# A minibinder for 7-cyano-7-deazaguanine synthase

Target, 7-cyano-7-deazaguanine synthase from land plants: MAGPSSVVLMSGGIESAVLLYNWRSSSALLHPLYINYGQRGAAMEERASDKICNNLGLELSRIDMSAVGNKFRELQHGAKSFVPLPHRNLVILGLAASYASQVGSSKVALGLNKDDLGSYSSASQNFMDSFRSTAASLEPPVTLIAPLSHFTKAEVIRLGKRLGVPFADTYSCMVGRPVHCGRCHQDHDPEQK

Starting binder, 63 residues: SRERIIRDLKAALAEYHAEVERVAAKGRRPTPEEEARLEEMLDDVMERFLRAVFNGEIEPDDL

A model of the two together, with the target as the first chain:
Amino acid sequence: MAGPSSVVLMSGGIESAVLLYNWRSSSALLHPLYINYGQRGAAMEERASDKICNNLGLELSRIDMSAVGNKFRELQHGAKSFVPLPHRNLVILGLAASYASQVGSSKVALGLNKDDLGSYSSASQNFMDSFRSTAASLEPPVTLIAPLSHFTKAEVIRLGKRLGVPFADTYSCMVGRPVHCGRCHQDHDPEQK
Amino acid sequence: SRERIIRDLKAALAEYHAEVERVAAKGRRPTPEEEARLEEMLDDVMERFLRAVFNGEIEPDDL
Repeated sequence: MAGPSSVVLMSGGIESAVLLYNWRSSSALLHPLYINYGQRGAAMEERASDKICNNLGLELSRIDMSAVGNKFRELQHGAKSFVPLPHRNLVILGLAASYASQVGSSKVALGLNKDDLGSYSSASQNFMDSFRSTAASLEPPVTLIAPLSHFTKAEVIRLGKRLGVPFADTYSCMVGRPVHCGRCHQDHDPEQK
Repeated sequence: SRERIIRDLKAALAEYHAEVERVAAKGRRPTPEEEARLEEMLDDVMERFLRAVFNGEIEPDDL
């Protein structure tokens, strides 16, 4: 007997952890998904995501596309800060929607809070709206949701405390300092052009 | 009962906002007891909302 289900895009951060911890009392089947596209924090994000899932008896699904990010780095010149995948939200959300259909889920949940959404440029807002419409036109349709969109970061953290989220298991700049690379200053200097 | 769930959540959120205003109207910092009450009111709404969303009873934009 199938109940409601959703893919949850895992970042290893507090928001996605709160979504999973609140789910415990629902009848929904959650499919936690981590996507590695070659981002610098991938190892830490994946480890944190896996730990949160293990705490809840859930299995983290993983998609590793880091070879794509590595190829893009080989092709790029000119910038001191390297972003391995231009238009990464298009690629990541498309993959998440495809994964949702593969596992029989009609929803993809993102851990975006009110402060995150309030910081979006008009272009980013337009992209998210357009992508949501595109996903809804698929066969079967996929609904992109941001369940924490009405709540600030501070409110989400307080709810996480109430739910028993083990913040030490999450990976977040708010919880700790950025990891010092030791190899180059580009990890700490995003505006060097 | 989607409509009822949305109505009840909106009412609970409105109660929270009204209490925030009532406490603020006193012209002083909220007491620890007032802060705890406000936080509990909001946390309860958040938990109910998130549960309803994941159960497929409502969508986030319904609020």

The site on the target has a largely nonpolar centre that includes Leu19, Leu30, Pro147, Leu148, Phe151 and Leu159, flanked by Arg158 and Arg162 on one side and Lys107 on the other. The binder meets it with helix 2 and the loop that follows. All structures and outcomes here come from computational prediction rather than measurement, and real binding may differ.

Mutations are always in the binder. Each variant is compared with the baseline, the best design so far.

## Helix 2 and the following loop

Does the variant with Glu47Arg and Leu50Ile bind less or more avidly than the starting design?

Prediction: Less avidly. On helix 2, Glu47 forms a salt bridge with target Arg162, which arginine cannot make. Ile50 keeps leucine's partners, while binder Asn55 loses its hydrogen bonds to target Ser27. The lost charge pair is a plausible cause, though the two mutations are not separated.

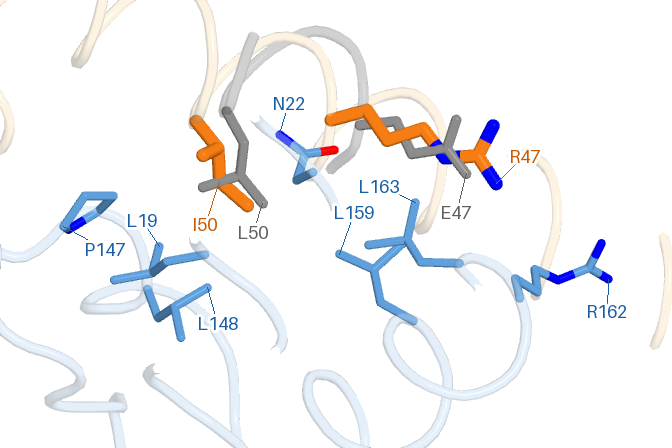
Leu50Ile and Glu47Arg, with old side chains in gray, new ones in orange, and target residues including Asn22, Leu159 and Arg162 in blue. Each close-up shows one of several predicted models, with close polar atoms joined by dashes; the text follows the consensus of the predictions, so the two can differ.

Do Glu39Asp and Glu59Ala together weaken binding?

Prediction: Yes, they are expected to. Asp39, on helix 2, gains a salt bridge with target Arg158, but alanine in the loop gives up the one between Glu59 and target Lys107. The trade appears to be uneven.

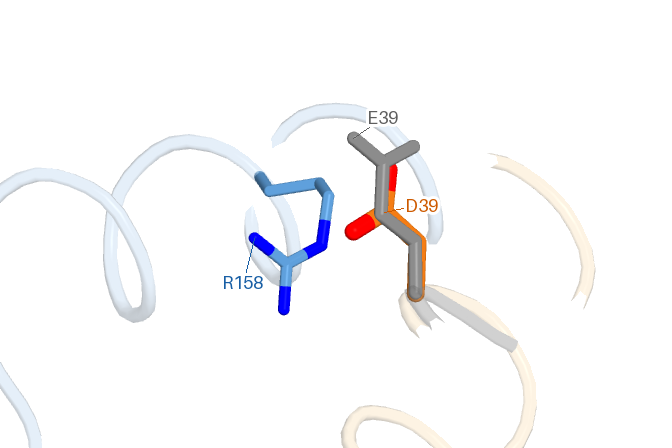
Glu39Asp beside target Arg158.

Would ordering Leu50Val with Gly56Ile give me a better binder than I have now?

Prediction: No, a far worse one. Leu50 rests against target Asn22, Pro147 and Leu148, and loop residue Gly56 grazes target Pro4 and Lys107. The variant cannot be placed reliably, so its contacts are unknown. Valine may be too short, or the loop may need glycine's flexibility.

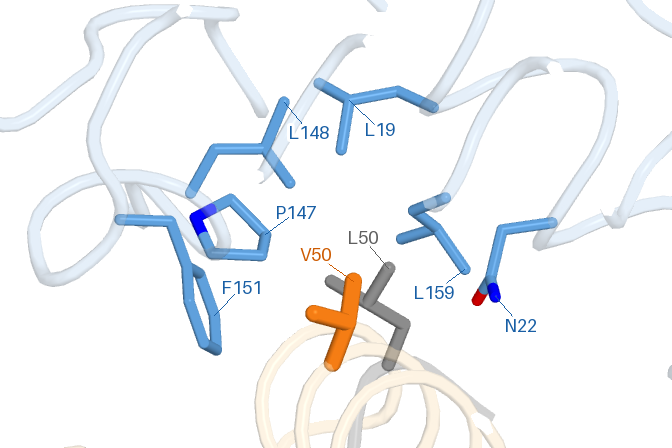
Leu50Val among target Asn22, Pro147, Leu148 and their neighbours.

Does Pro60Val strengthen binding to the target?

Prediction: Yes, modelled binding is stronger. Like proline, valine at this loop position touches target Ile145 and Pro147 and makes a backbone hydrogen bond to target His150. It also reaches target Ala146, which suggests a closer nonpolar fit. Pro60Val joins the baseline.

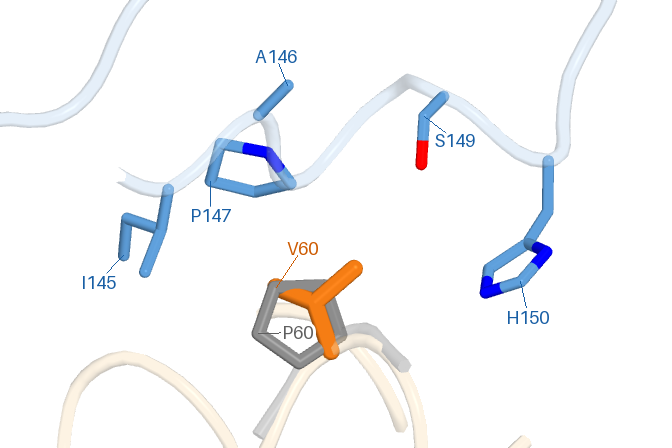
Pro60Val with target Ile145, Ala146, Pro147, Ser149 and His150.

Does the variant with Leu38Ile and Asn55Arg bind less or more avidly than the baseline?

Prediction: More avidly. Position 38 on helix 2 has no lasting target contact in either form. At the helix's end, Arg55 exchanges asparagine's contacts with target Ser26 and Ser27 for a place against target Trp23, which binder Phe54 now also touches. Arginine often lies well against aromatic rings, but Ile38 may contribute indirectly. Both mutations are carried forward.

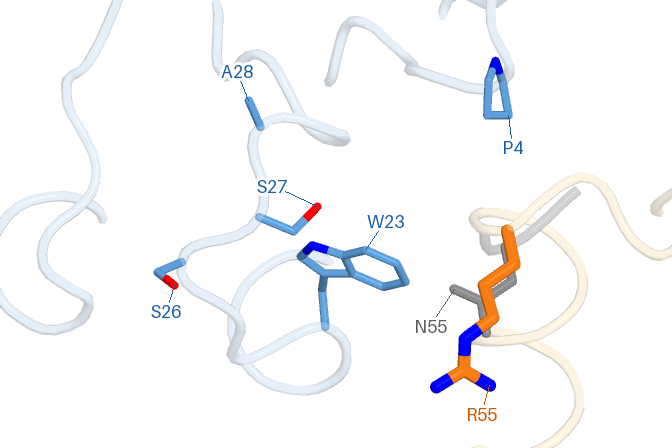
Asn55Arg near target Trp23, Ser26 and Ser27.

## The nonpolar face of helix 2

Does Leu50Trp weaken binding?

Prediction: Yes, greatly. Leucine fits against target Asn22, Pro147 and Leu148, whereas tryptophan yields no dependable arrangement of the complex. Its large ring system probably exceeds the space available.

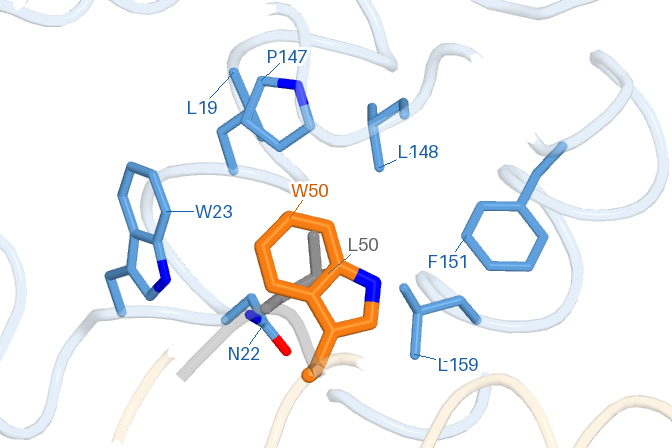
Leu50Trp amid target Asn22, Trp23, Pro147 and Leu148.

Would I get a better binder by ordering Phe49Pro with Val53Arg?

Prediction: No, a much worse one. In the baseline, Phe49 lies against target His150 and Phe151, and Val53 makes a backbone hydrogen bond to target Lys107. The variant's position on the target is too uncertain to read. Proline may distort helix 2, and arginine may bring an awkward charge to a nonpolar surface.

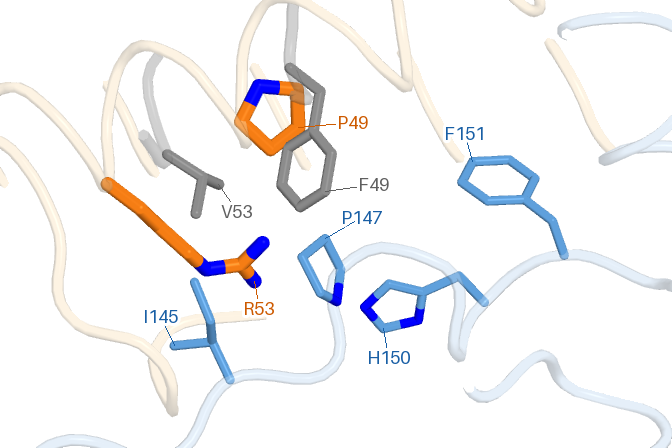
Val53Arg and Phe49Pro with target Ile145, Pro147, His150 and Phe151.

Does Phe54Ser strengthen the binder's hold on the target?

Prediction: No, computed binding gets weaker. Phe54 occupies a pocket formed by target Ser6, Leu19, Trp23, Leu30, Ala109 and Pro147. Of these, serine keeps only Trp23. Its new hydrogen bond to target Ser26 apparently does not offset the changes, which include binder Met46 parting from target Val156.

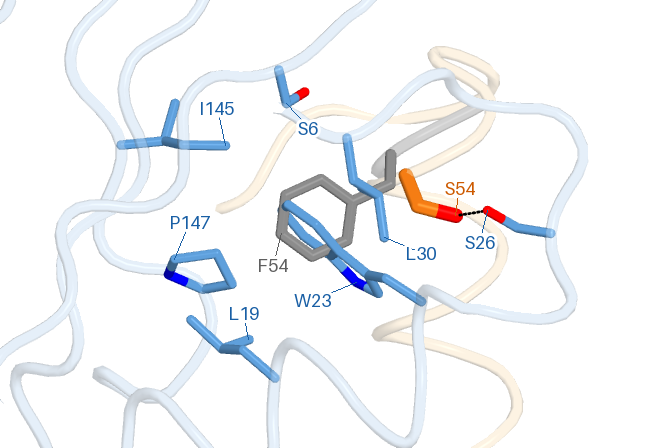
Phe54Ser with target Leu19, Trp23, Ser26 and Leu30.

With Met46Val and Glu47Thr, is the target bound less or more avidly?

Prediction: Less avidly. Val46 still meets target Phe151 and Leu159 but lacks methionine's reach to target Glu155 and Val156. Thr47 hydrogen-bonds to target Asn22 but loses glutamate's salt bridge to target Arg162 and its contacts with target Leu159 and Leu163. Either shortened side chain could be responsible.

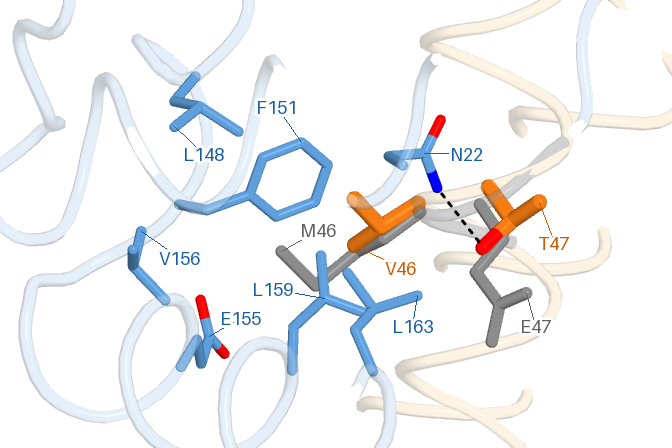
Met46Val and Glu47Thr facing target Asn22, Phe151, Glu155, Val156 and Leu159.

Does combining Asp43His with Phe54Ala weaken binding?

Prediction: No, binding looks about the same. His43 replaces aspartate's salt bridge to target Arg158 with a hydrogen bond to that residue's backbone. Ala54 retains only target Trp23 from the pocket. Elsewhere, binder Tyr16 gains a hydrogen bond to target Glu155, and binder Leu42 reaches target Arg158. These may compensate, but the contacts do not fully explain why losing the ring is tolerated. Neither mutation is kept.

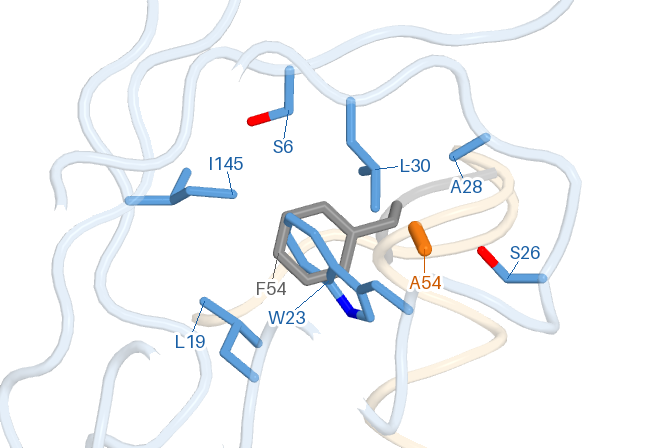
Phe54Ala with target Ser6, Leu19, Trp23 and Leu30.

## The edge at target Arg158 and Arg162

Would ordering Glu39Asp alone give me a better binder?

Prediction: No, an equivalent one. Aspartate keeps glutamate's contact with target Arg158 and adds a salt bridge, perhaps worth little where water competes for the charges. This points to Glu59Ala as the likelier liability in the earlier pair, although the baseline has since changed. Glu39 stays.

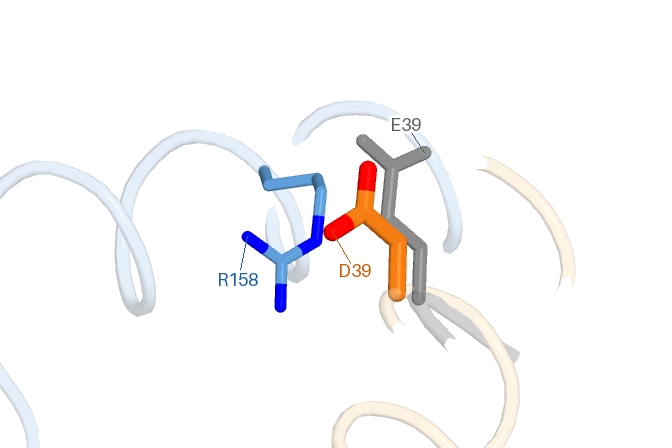
Glu39Asp next to target Arg158.

Does Glu40Arg strengthen binding?

Prediction: No, it is expected to stay about the same. Glutamate and arginine both only brush target Arg162, so this helix position seems too peripheral for charge reversal to matter. The baseline is unchanged.

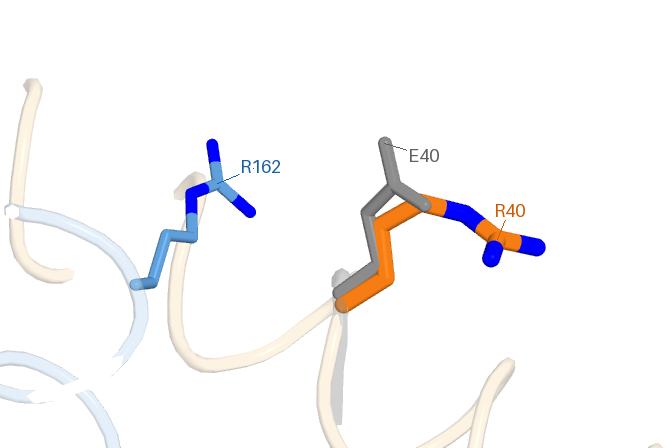
Glu40Arg near target Arg162.

Does the variant with Glu39Ala and Glu40Asp bind less or more avidly than the baseline?

Prediction: About equally avidly. Ala39 still touches target Arg158, and Asp40 turns a glancing contact with target Arg162 into a salt bridge. The effects may be small or may cancel, and neither mutation is adopted.

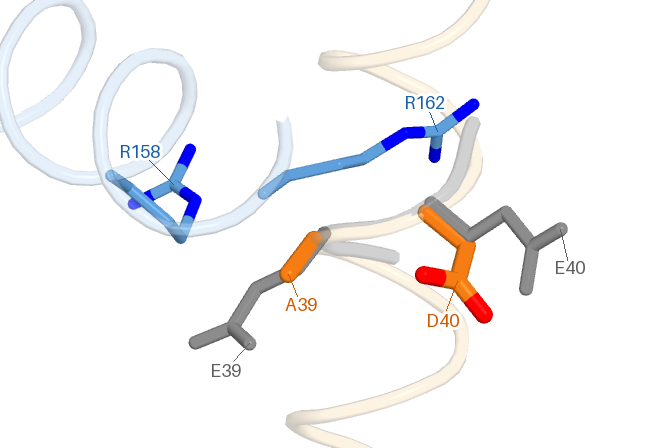
Glu39Ala and Glu40Asp opposite target Arg158 and Arg162.

## The nonpolar centre and its charged flanks

Do Phe54Leu and Val60Pro weaken binding?

Prediction: Yes, by a large margin. Leu54 keeps target Trp23 and Leu30 and picks up target Pro4 and Ala28, but leaves the rest of phenylalanine's pocket. The restored Pro60 lacks valine's contacts with target Ala146 and Pro147. Since valine outperforms proline when changed alone, the reversal probably accounts for some of the drop.

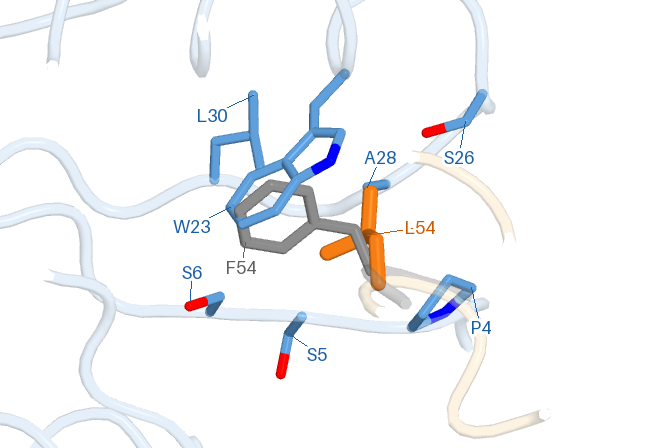
Phe54Leu with target Pro4, Trp23, Ala28 and Leu30.

Would ordering Met46Tyr with Glu59Lys improve on my current binder?

Prediction: No, it gives a far worse binder. Tyr46 stays against target Phe151 and hydrogen-bonds to target Glu155, but loses methionine's contacts with target Val156 and Leu159. A rigid ring may suit this space less than a flexible chain. Neither Glu59 in this baseline nor Lys59 contacts the target consistently, yet the charge reversal could also contribute.

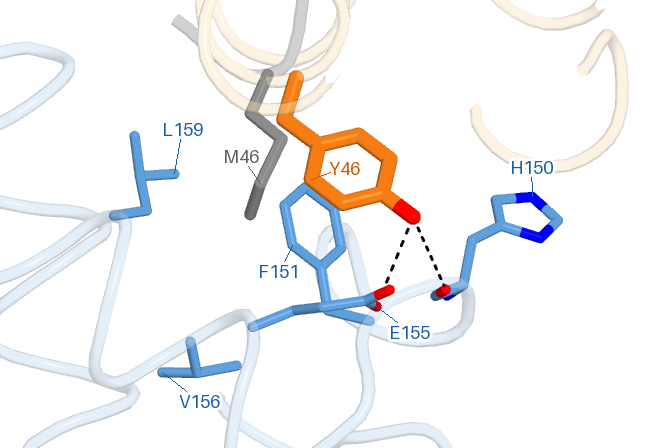
Met46Tyr among target His150, Phe151, Glu155, Val156 and Leu159.

Does Glu39Trp make binding stronger?

Prediction: No, modelled binding gets weaker. Both side chains lie against target Arg158, so the contacts do not explain the result. Alanine is tolerated here alongside Glu40Asp, which hints that bulk matters more than the lost charge.

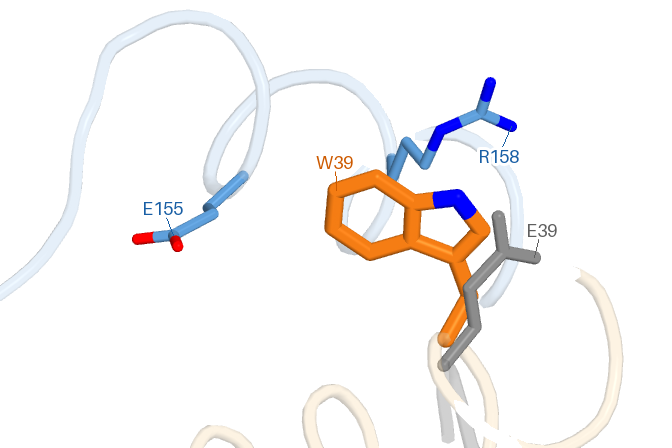
Glu39Trp beside target Glu155 and Arg158.

Does Glu59Arg weaken binding?

Prediction: Yes, it is expected to. Neither loop side chain holds a stable target contact, but binder Asp43 loses touch with target Leu159, and binder Glu47 no longer rests on target Asn22. Every variant that removes Glu59 fares worse, so its negative charge may help at a distance, perhaps through target Lys107.

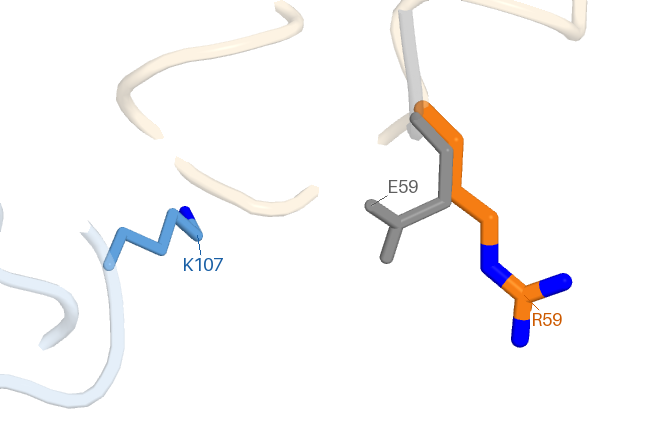
Glu59Arg with target Lys107.

Does Asp43Lys loosen the binder's hold on the target?

Prediction: Yes, computed binding is weaker. Lysine touches target Arg158, Leu159 and Arg162, but forfeits aspartate's salt bridge to the first and puts a positive charge close to the last. Binder Glu39 takes up a bridge to target Arg158, apparently without making up the difference. Repulsion would also fit the tolerance of largely neutral histidine in the earlier pair.

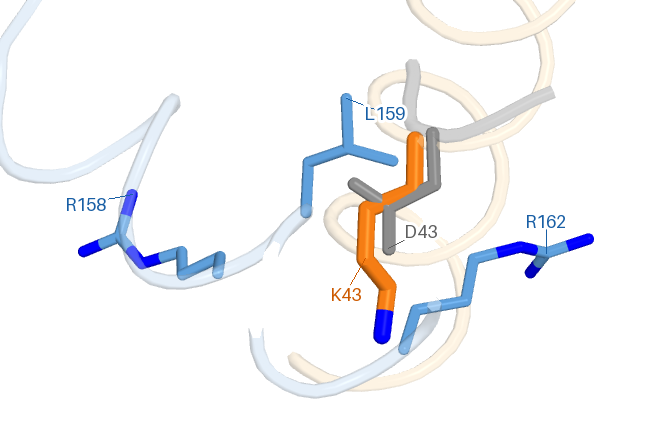
Asp43Lys facing target Arg158, Leu159 and Arg162.

## The whole interface

The best design carries Leu38Ile, Asn55Arg and Pro60Val. It is predicted to bind far better than the starting design, and its interface is modelled with confidence.

Final sequence: SRERIIRDLKAALAEYHAEVERVAAKGRRPTPEEEARIEEMLDDVMERFLRAVFRGEIEVDDL

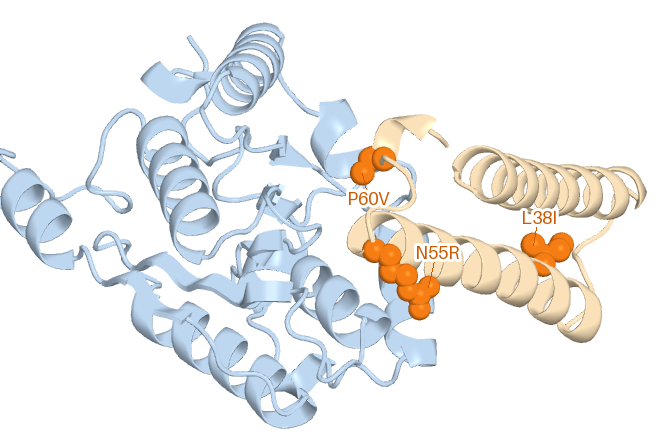
The final complex, with the target in pale blue, the binder in pale orange and side chains that differ from the start as orange spheres.

The predictions favor a helix with well-fitted nonpolar side chains along the centre of the site. On the binder, that means flexible Met46, aromatic Phe49, medium-sized Leu50, and Phe54 in the pocket beside target Trp23, although alanine at 54 is tolerated when paired with His43. In the binder's loop, valine is preferred to proline at 60, the only gain traced to a single mutation. Arg55 and Ile38 are favored as a pair.

Around this centre, the predictions favor keeping binder Asp43 and Glu47 opposite target Arg158 and Arg162, and an acid at binder position 59. Binder positions 39 and 40 are more permissive, and extra salt bridges there bring no evident gain. The predictions argue against tryptophan at 39 or 50, serine at 54, and positive charge at 43 or 59. On the less certain evidence of paired mutations, they also discourage arginine at 47 or 53, proline at 49, and replacing Met46 or Leu50 with side chains of a different shape.